Mutating a nanobody against a Tistrella PqqD family protein

Target, a PqqD family protein from Tistrella: MPITPETTVTRNDDLMIAEIDGEVVLMHVDKGNYYGLDQIGSDIWERMAGPVSVADLHAALVADYEGDAEEIRADLMELLERMAEHDLVRVAA

Starting nanobody, numbered sequentially along the chain: EVQLLESGGGEVQPGGSLRLSCAASGFTSRRVIISWYRQAPGKQREWVSTIIGETYTFYAESVKGRFTISRDNAKNTLYLQMSSLRAEDTAVYYCAKSDIQSSPLKPIEPDYWGQGTLVTVKP

This is the structural model for those sequences.
Amino acid sequence: MPITPETTVTRNDDLMIAEIDGEVVLMHVDKGNYYGLDQIGSDIWERMAGPVSVADLHAALVADYEGDAEEIRADLMELLERMAEHDLVRVAA
Amino acid sequence: EVQLLESGGGEVQPGGSLRLSCAASGFTSRRVIISWYRQAPGKQREWVSTIIGETYTFYAESVKGRFTISRDNAKNTLYLQMSSLRAEDTAVYYCAKSDIQSSPLKPIEPDYWGQGTLVTVKP
């Protein structure tokens, strides 16, 4: 499913979550597949504690981070697409 | 050089208990994932249990409630306490280490494996 600004993202609730030194590690239940997030990825993960639209997530990041808004959007979209590819988030229109 | 040395395998009757050990050396970072895997003859290797850092422990559903992973920091040794053993637990058990890497999103795979220790639960 393509991700657009109107897309709502939700964490996959079948994940095991750990944190070390402020960085999140995710694991699928019963799979032993692990995914590490850096500081920025971990912050984005925490902002998805409840369902959130891509547009709202982008606006929050632009408000809180220094940088070009279009670069932030592109990096966010790439991260969300990779998260969806690895079944770490669920997406809905 | 990273080394992982498993021990504690052996033969046991159904319902019995064993404690596996994984003596680790050659690294000092606590940003590691340490896991137990097992491989039965003719089967794919499967995940059993994981400890991340010092406090996060996870278990495959097939062993939850029967196996306990723990760490002795003074000995740099990880343990897998196995109880209520069943025939389907028969396998070579491997200890594996992964580093936690910084990236926006990074799949984490084991970097180092031990040689394995055989657990046989008699029929």

All structures and outcomes below were predicted by a structural model, and none was measured.

The first variant carried R31M in CDR1 and Y59K in CDR2. Per the model, the pair probably lowered affinity relative to the parent (the best design so far, here the starting nanobody). R31 had formed salt bridges with target D21 and E23, whereas neutral M31 lay against target I20. Binder position 59 was peripheral with either residue, so the lost charge pairing seemed the likelier cause, though neither mutation was tested alone.

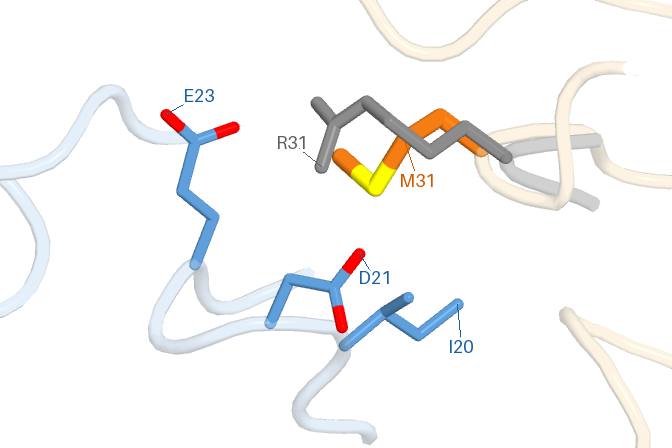
R31M beside target I20, D21 and E23, with the old side chain in gray, the new one in orange and target residues in blue. Only one of the repeated predictions is pictured each time, with dashes for its possible hydrogen bonds; only those that persist from model to model count as bonds in the text.

I33L in CDR1 with K106G in CDR3 was annotated as probably neutral for predicted binding, and the parent stayed. Leucine preserved the hydrophobic contact that I33 had made with target Y34. K106 had only grazed target Y34, Y35 and G36, while G106 formed a hydrogen bond between its backbone and that of G36, with no net benefit to the variant.

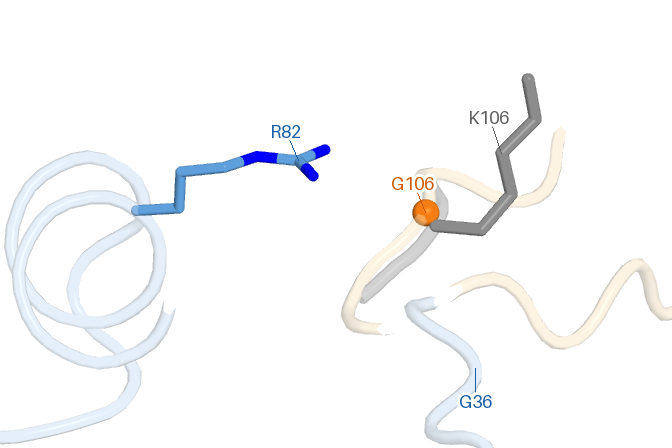
K106G with target G36 and R82.

R30Q in CDR1 and P104L in CDR3 were logged against the parent as equivalent in modelled binding and were not kept. Binder position 30 stayed at the fringe of the interface. P104 had skimmed target G36 and D38, and the longer leucine reached target Y35, L37 and L79. That looked like a good hydrophobic match, and the contacts did not explain why it brought no gain.

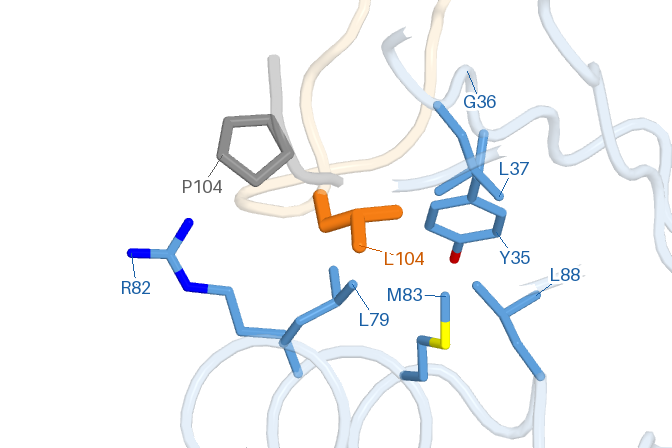
P104L among target Y35, L37, L79 and their neighbors, with the old binder laid onto the new pose.

For the CDR3 pair S102V and S103Y, predicted affinity was classed as unaltered, leaving the parent in place. S102 had made only glancing contacts, and valine settled against target G36, L37 and D38. Meanwhile, Y103 lost the serine's backbone hydrogen bond to target D38 and found no lasting partner. The two effects may have cancelled, or both may have been small.

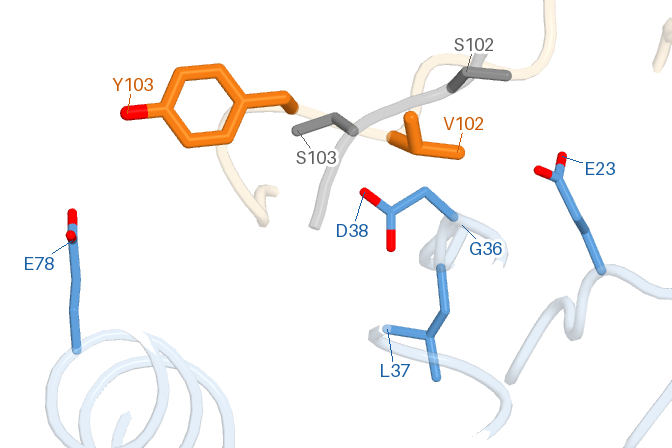
S102V and S103Y near target E23, G36, L37 and D38.

Given T50W in CDR2, the next variant was expected to fall short of the parent in binding, and it was dropped. T50 had both rested against target Y34 and hydrogen bonded to it. Tryptophan touched target M27, G32 and Y34, but that bond disappeared, as did the one from binder W47 to Y34. A small hydroxyl side chain apparently suited this spot better than a bulky ring.

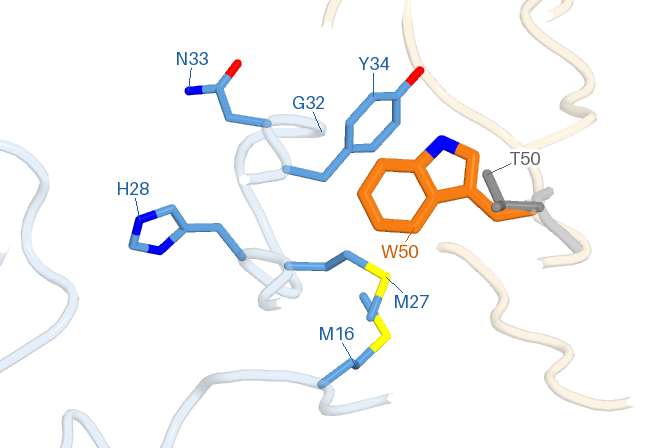
T50W with target M27, G32, Y34 and nearby residues.

According to the model, R31K together with P104I probably weakened binding, so neither was retained. Lysine kept the salt bridge to target E23 but not the one to D21, and I104 traded the proline's faint contacts for packing against target L79. As with R31M, the result suggested that arginine's broad charged group was useful for spanning both acids, although the second mutation could also have contributed.

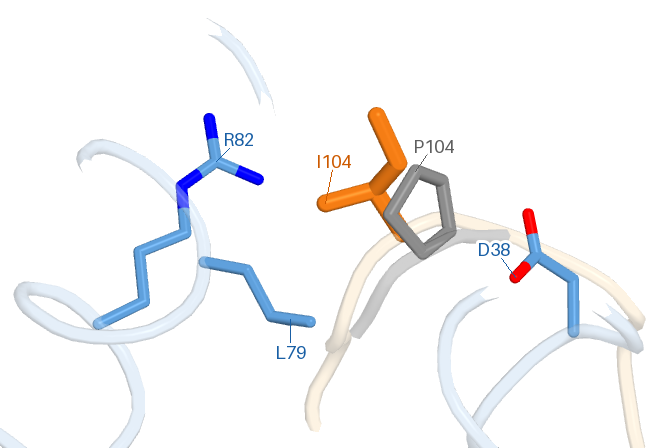
P104I with target D38, L79 and R82.

S102Y alone went down as a probably neutral change in computed binding, and the parent stood. Where serine had hardly engaged the target, tyrosine hydrogen bonded to target E23 and lay along E23, G36, L37 and D38. Binder L105 also gained a backbone hydrogen bond to target H86. Extra contact here was evidently not enough to improve the design.

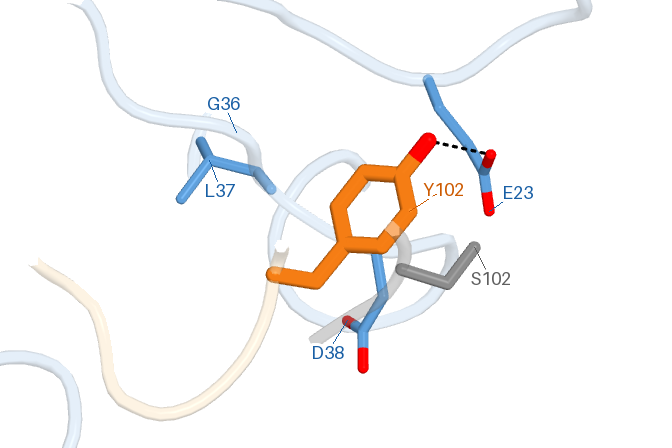
S102Y against target E23, G36, L37 and D38.

K106M, compared with the parent, came out equivalent in the prediction and was set aside. Like glycine before it, methionine replaced the lysine's light contacts with a main-chain hydrogen bond to target G36. Two very different side chains thus allowed this bond, and neither variant improved.

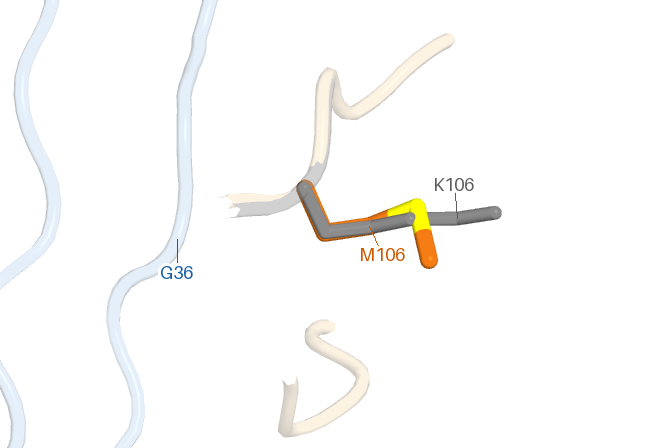
K106M beside target G36.

The predicted affinity class for S103D was unaltered, and the parent was kept. Aspartate lost the backbone hydrogen bond to target D38, perhaps through repulsion between the two acids, and only brushed target G36. Binder L105 also came away from target Y35 and L88. The contacts left it unclear why these losses were tolerated.

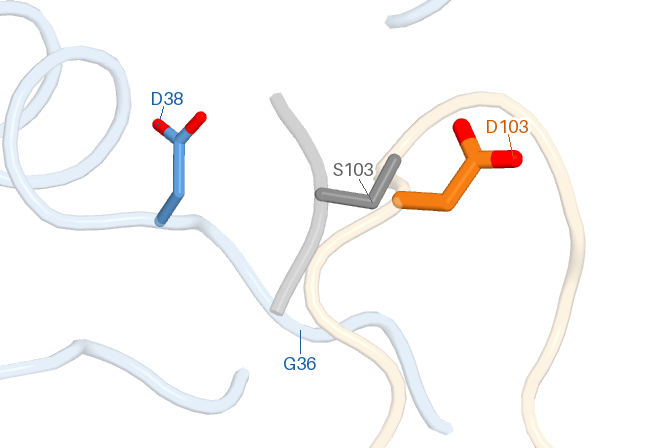
S103D near target G36 and D38.

With Y56K in CDR2 and I100L in CDR3, the variant was expected to bind less well than the parent and was discarded. Y56 had covered target A18 and E19, whereas lysine kept only A18. L100 held the isoleucine's contact with target V25 and added I20. Loss of the flat aromatic surface was a plausible cause, but the two mutations were not separated.

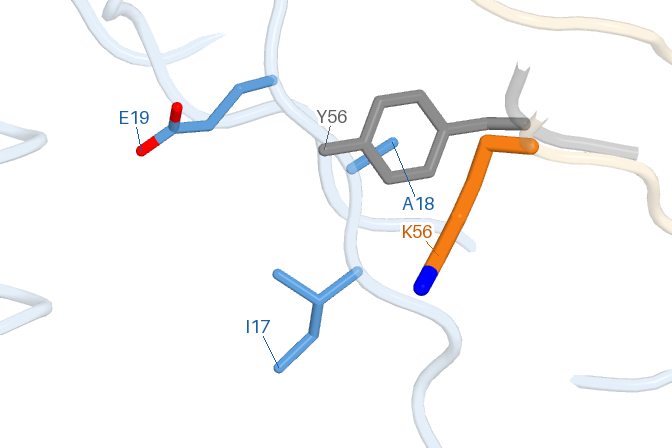
Y56K alongside target I17, A18 and E19.

Per the model, S103G with K106A probably boosted affinity, and this variant became the parent. G103 kept the backbone hydrogen bond to target D38, and A106 added one to target G36. Elsewhere, binder Y56 gained a hydrogen bond to the backbone of target E19, while binder W47 lost its contact with target G32 and its bond to Y34, and binder F58 left target M27. The G36 bond had already appeared in neutral variants, so it was unlikely to be the whole explanation. Two small residues may together have let CDR3 lie more comfortably along the target backbone.

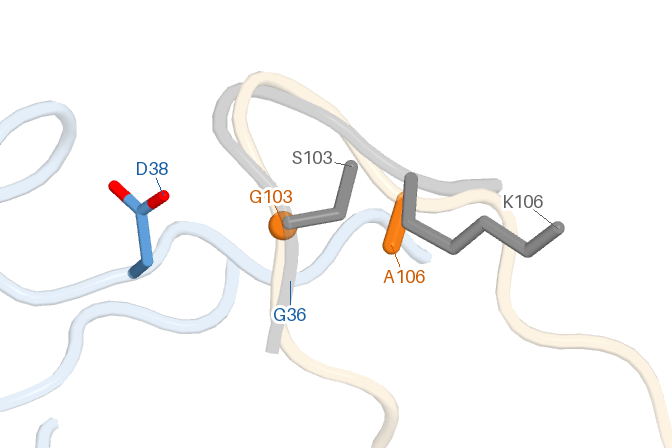
K106A and S103G with target G36 and D38.

I52W in CDR2 with G103N was annotated as probably a far worse binder in the model and was rejected. In the parent, I52 had sat against target A18 and I20, and G103 had bonded to target D38. The variant could not be placed reliably on the target, so there were no new contacts to interpret. Crowding by the tryptophan was one possibility, but the asparagine could not be ruled out.

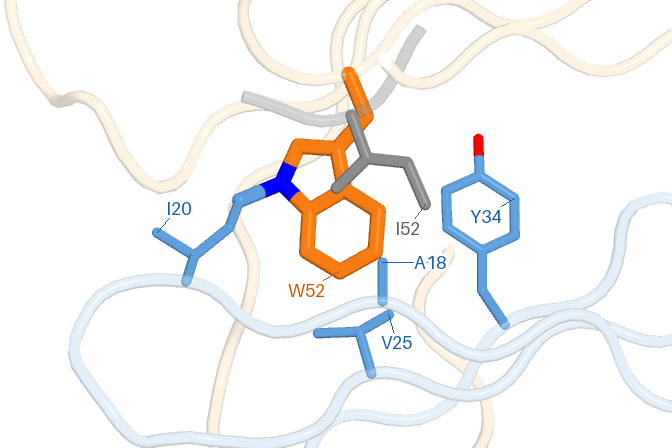
I52W with target A18, I20, V25 and Y34.

Q101K in CDR3 was logged as better than the parent in predicted binding and was carried forward. Glutamine and lysine alike made only marginal contact with target G36 and L37, so the contacts did not explain the gain. Added positive charge might have complemented a site that included target D21, E23 and D38, but no salt bridge to K101 appeared.

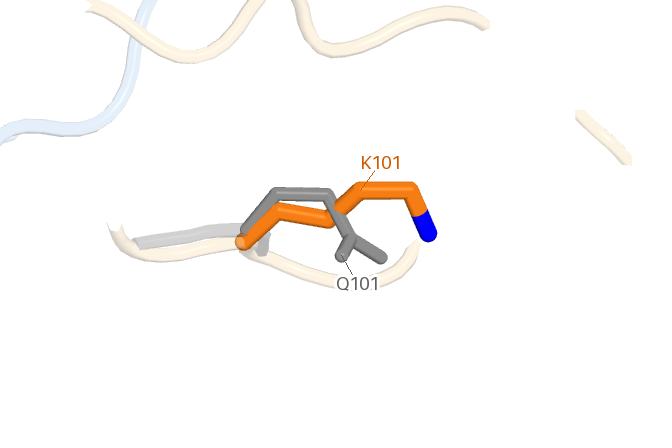
Q101K, with no target residue close enough to be drawn.

For S102T with P107I, predicted affinity was classed as improved, and both entered the parent. By this stage S102 already hydrogen bonded to target E23 and leaned on D38. Threonine kept both interactions and extended its packing to target E23, G36 and L37. P107 had been only loosely touching target Y34 and Y35, whereas isoleucine nestled against Y35 and H86. Binder I52 also picked up target V25. The two branched side chains may have filled the interface more snugly, though their separate shares were unknown.

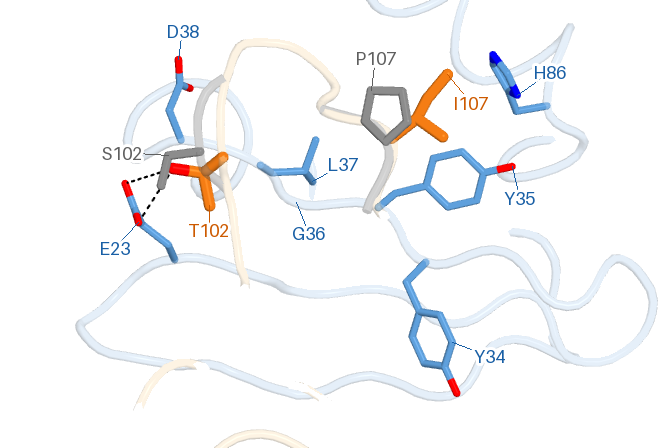
S102T and P107I with target E23, Y34 through D38, and H86.

Given G103H and I108F, the variant was expected to trail the parent in binding and was not adopted. Histidine gave up the backbone bond to target D38 and made no stable contact. F108 kept the isoleucine's backbone bond to target Y34 and its packing with Y34 and Y35. Binder I107 and P110 gained contacts with target N33 and Y34, respectively, but binder T102 lost its bond to target E23 and binder I52 left target V25. The larger residues may have shifted the loop at the expense of its hydrogen bonds.

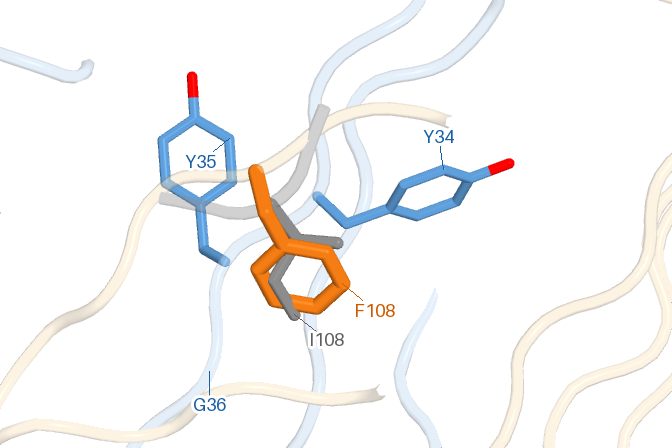
I108F beside target Y34, Y35 and G36.

The model indicated that I33Y with G103L probably lowered affinity by a large margin, and the parent remained. I33 had packed against target Y34, but tyrosine merely grazed target V25. L103 retained the backbone bond to target D38. Binder I100 lost target V25 and binder T102 lost its hold on target E23, although binder W47 and F58 regained some contacts. Extra bulk at either mutated position could have displaced its neighbors.

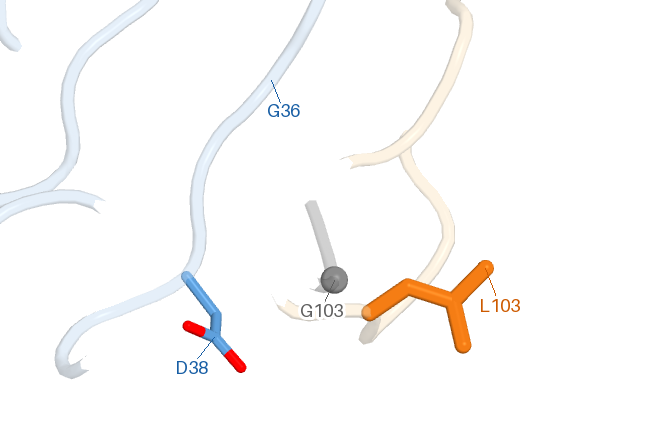
G103L next to target G36 and D38.

The best design overall carried Q101K, S102T, S103G, K106A and P107I, all in CDR3. It was predicted to bind far better than the starting nanobody, with a confidently modelled interface.

Final nanobody: EVQLLESGGGEVQPGGSLRLSCAASGFTSRRVIISWYRQAPGKQREWVSTIIGETYTFYAESVKGRFTISRDNAKNTLYLQMSSLRAEDTAVYYCAKSDIKTGPLAIIEPDYWGQGTLVTVKP

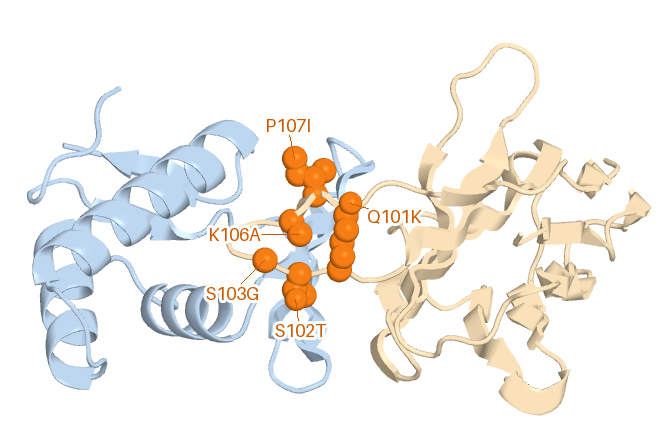
The whole final complex, with the target in pale blue, the binder in pale orange and side chains that differ from the start as orange spheres.

The predictions favored a CDR3 that paired backbone to backbone with the target, with binder G103, A106 and I108 bonded to target D38, G36 and Y34, respectively. Aliphatic side chains accompanied that pairing: binder L105 against target Y35, L37, R82, M83 and L88, binder I107 against target Y35 and H86, and binder I108 against both tyrosines. Small residues at binder positions 103 and 106 were favored as a pair, as were threonine at 102 and isoleucine at 107, while lysine at 101 helped on its own.

Outside CDR3, the predictions favored keeping binder R31 opposite target D21 and E23, compact binder residues I33, S35 and T50 around target Y34, and aliphatic I52 and aromatic Y56 of the binder over target A18 and its neighbors. They argued against tryptophan at binder position 50 and, less certainly because the mutations came in pairs, against replacing R31 or Y56, adding aromatic bulk at 33, 52 or 108, or enlarging G103 in the improved loop. Simply adding contact at binder position 102 or 104 was not enough to raise predicted affinity.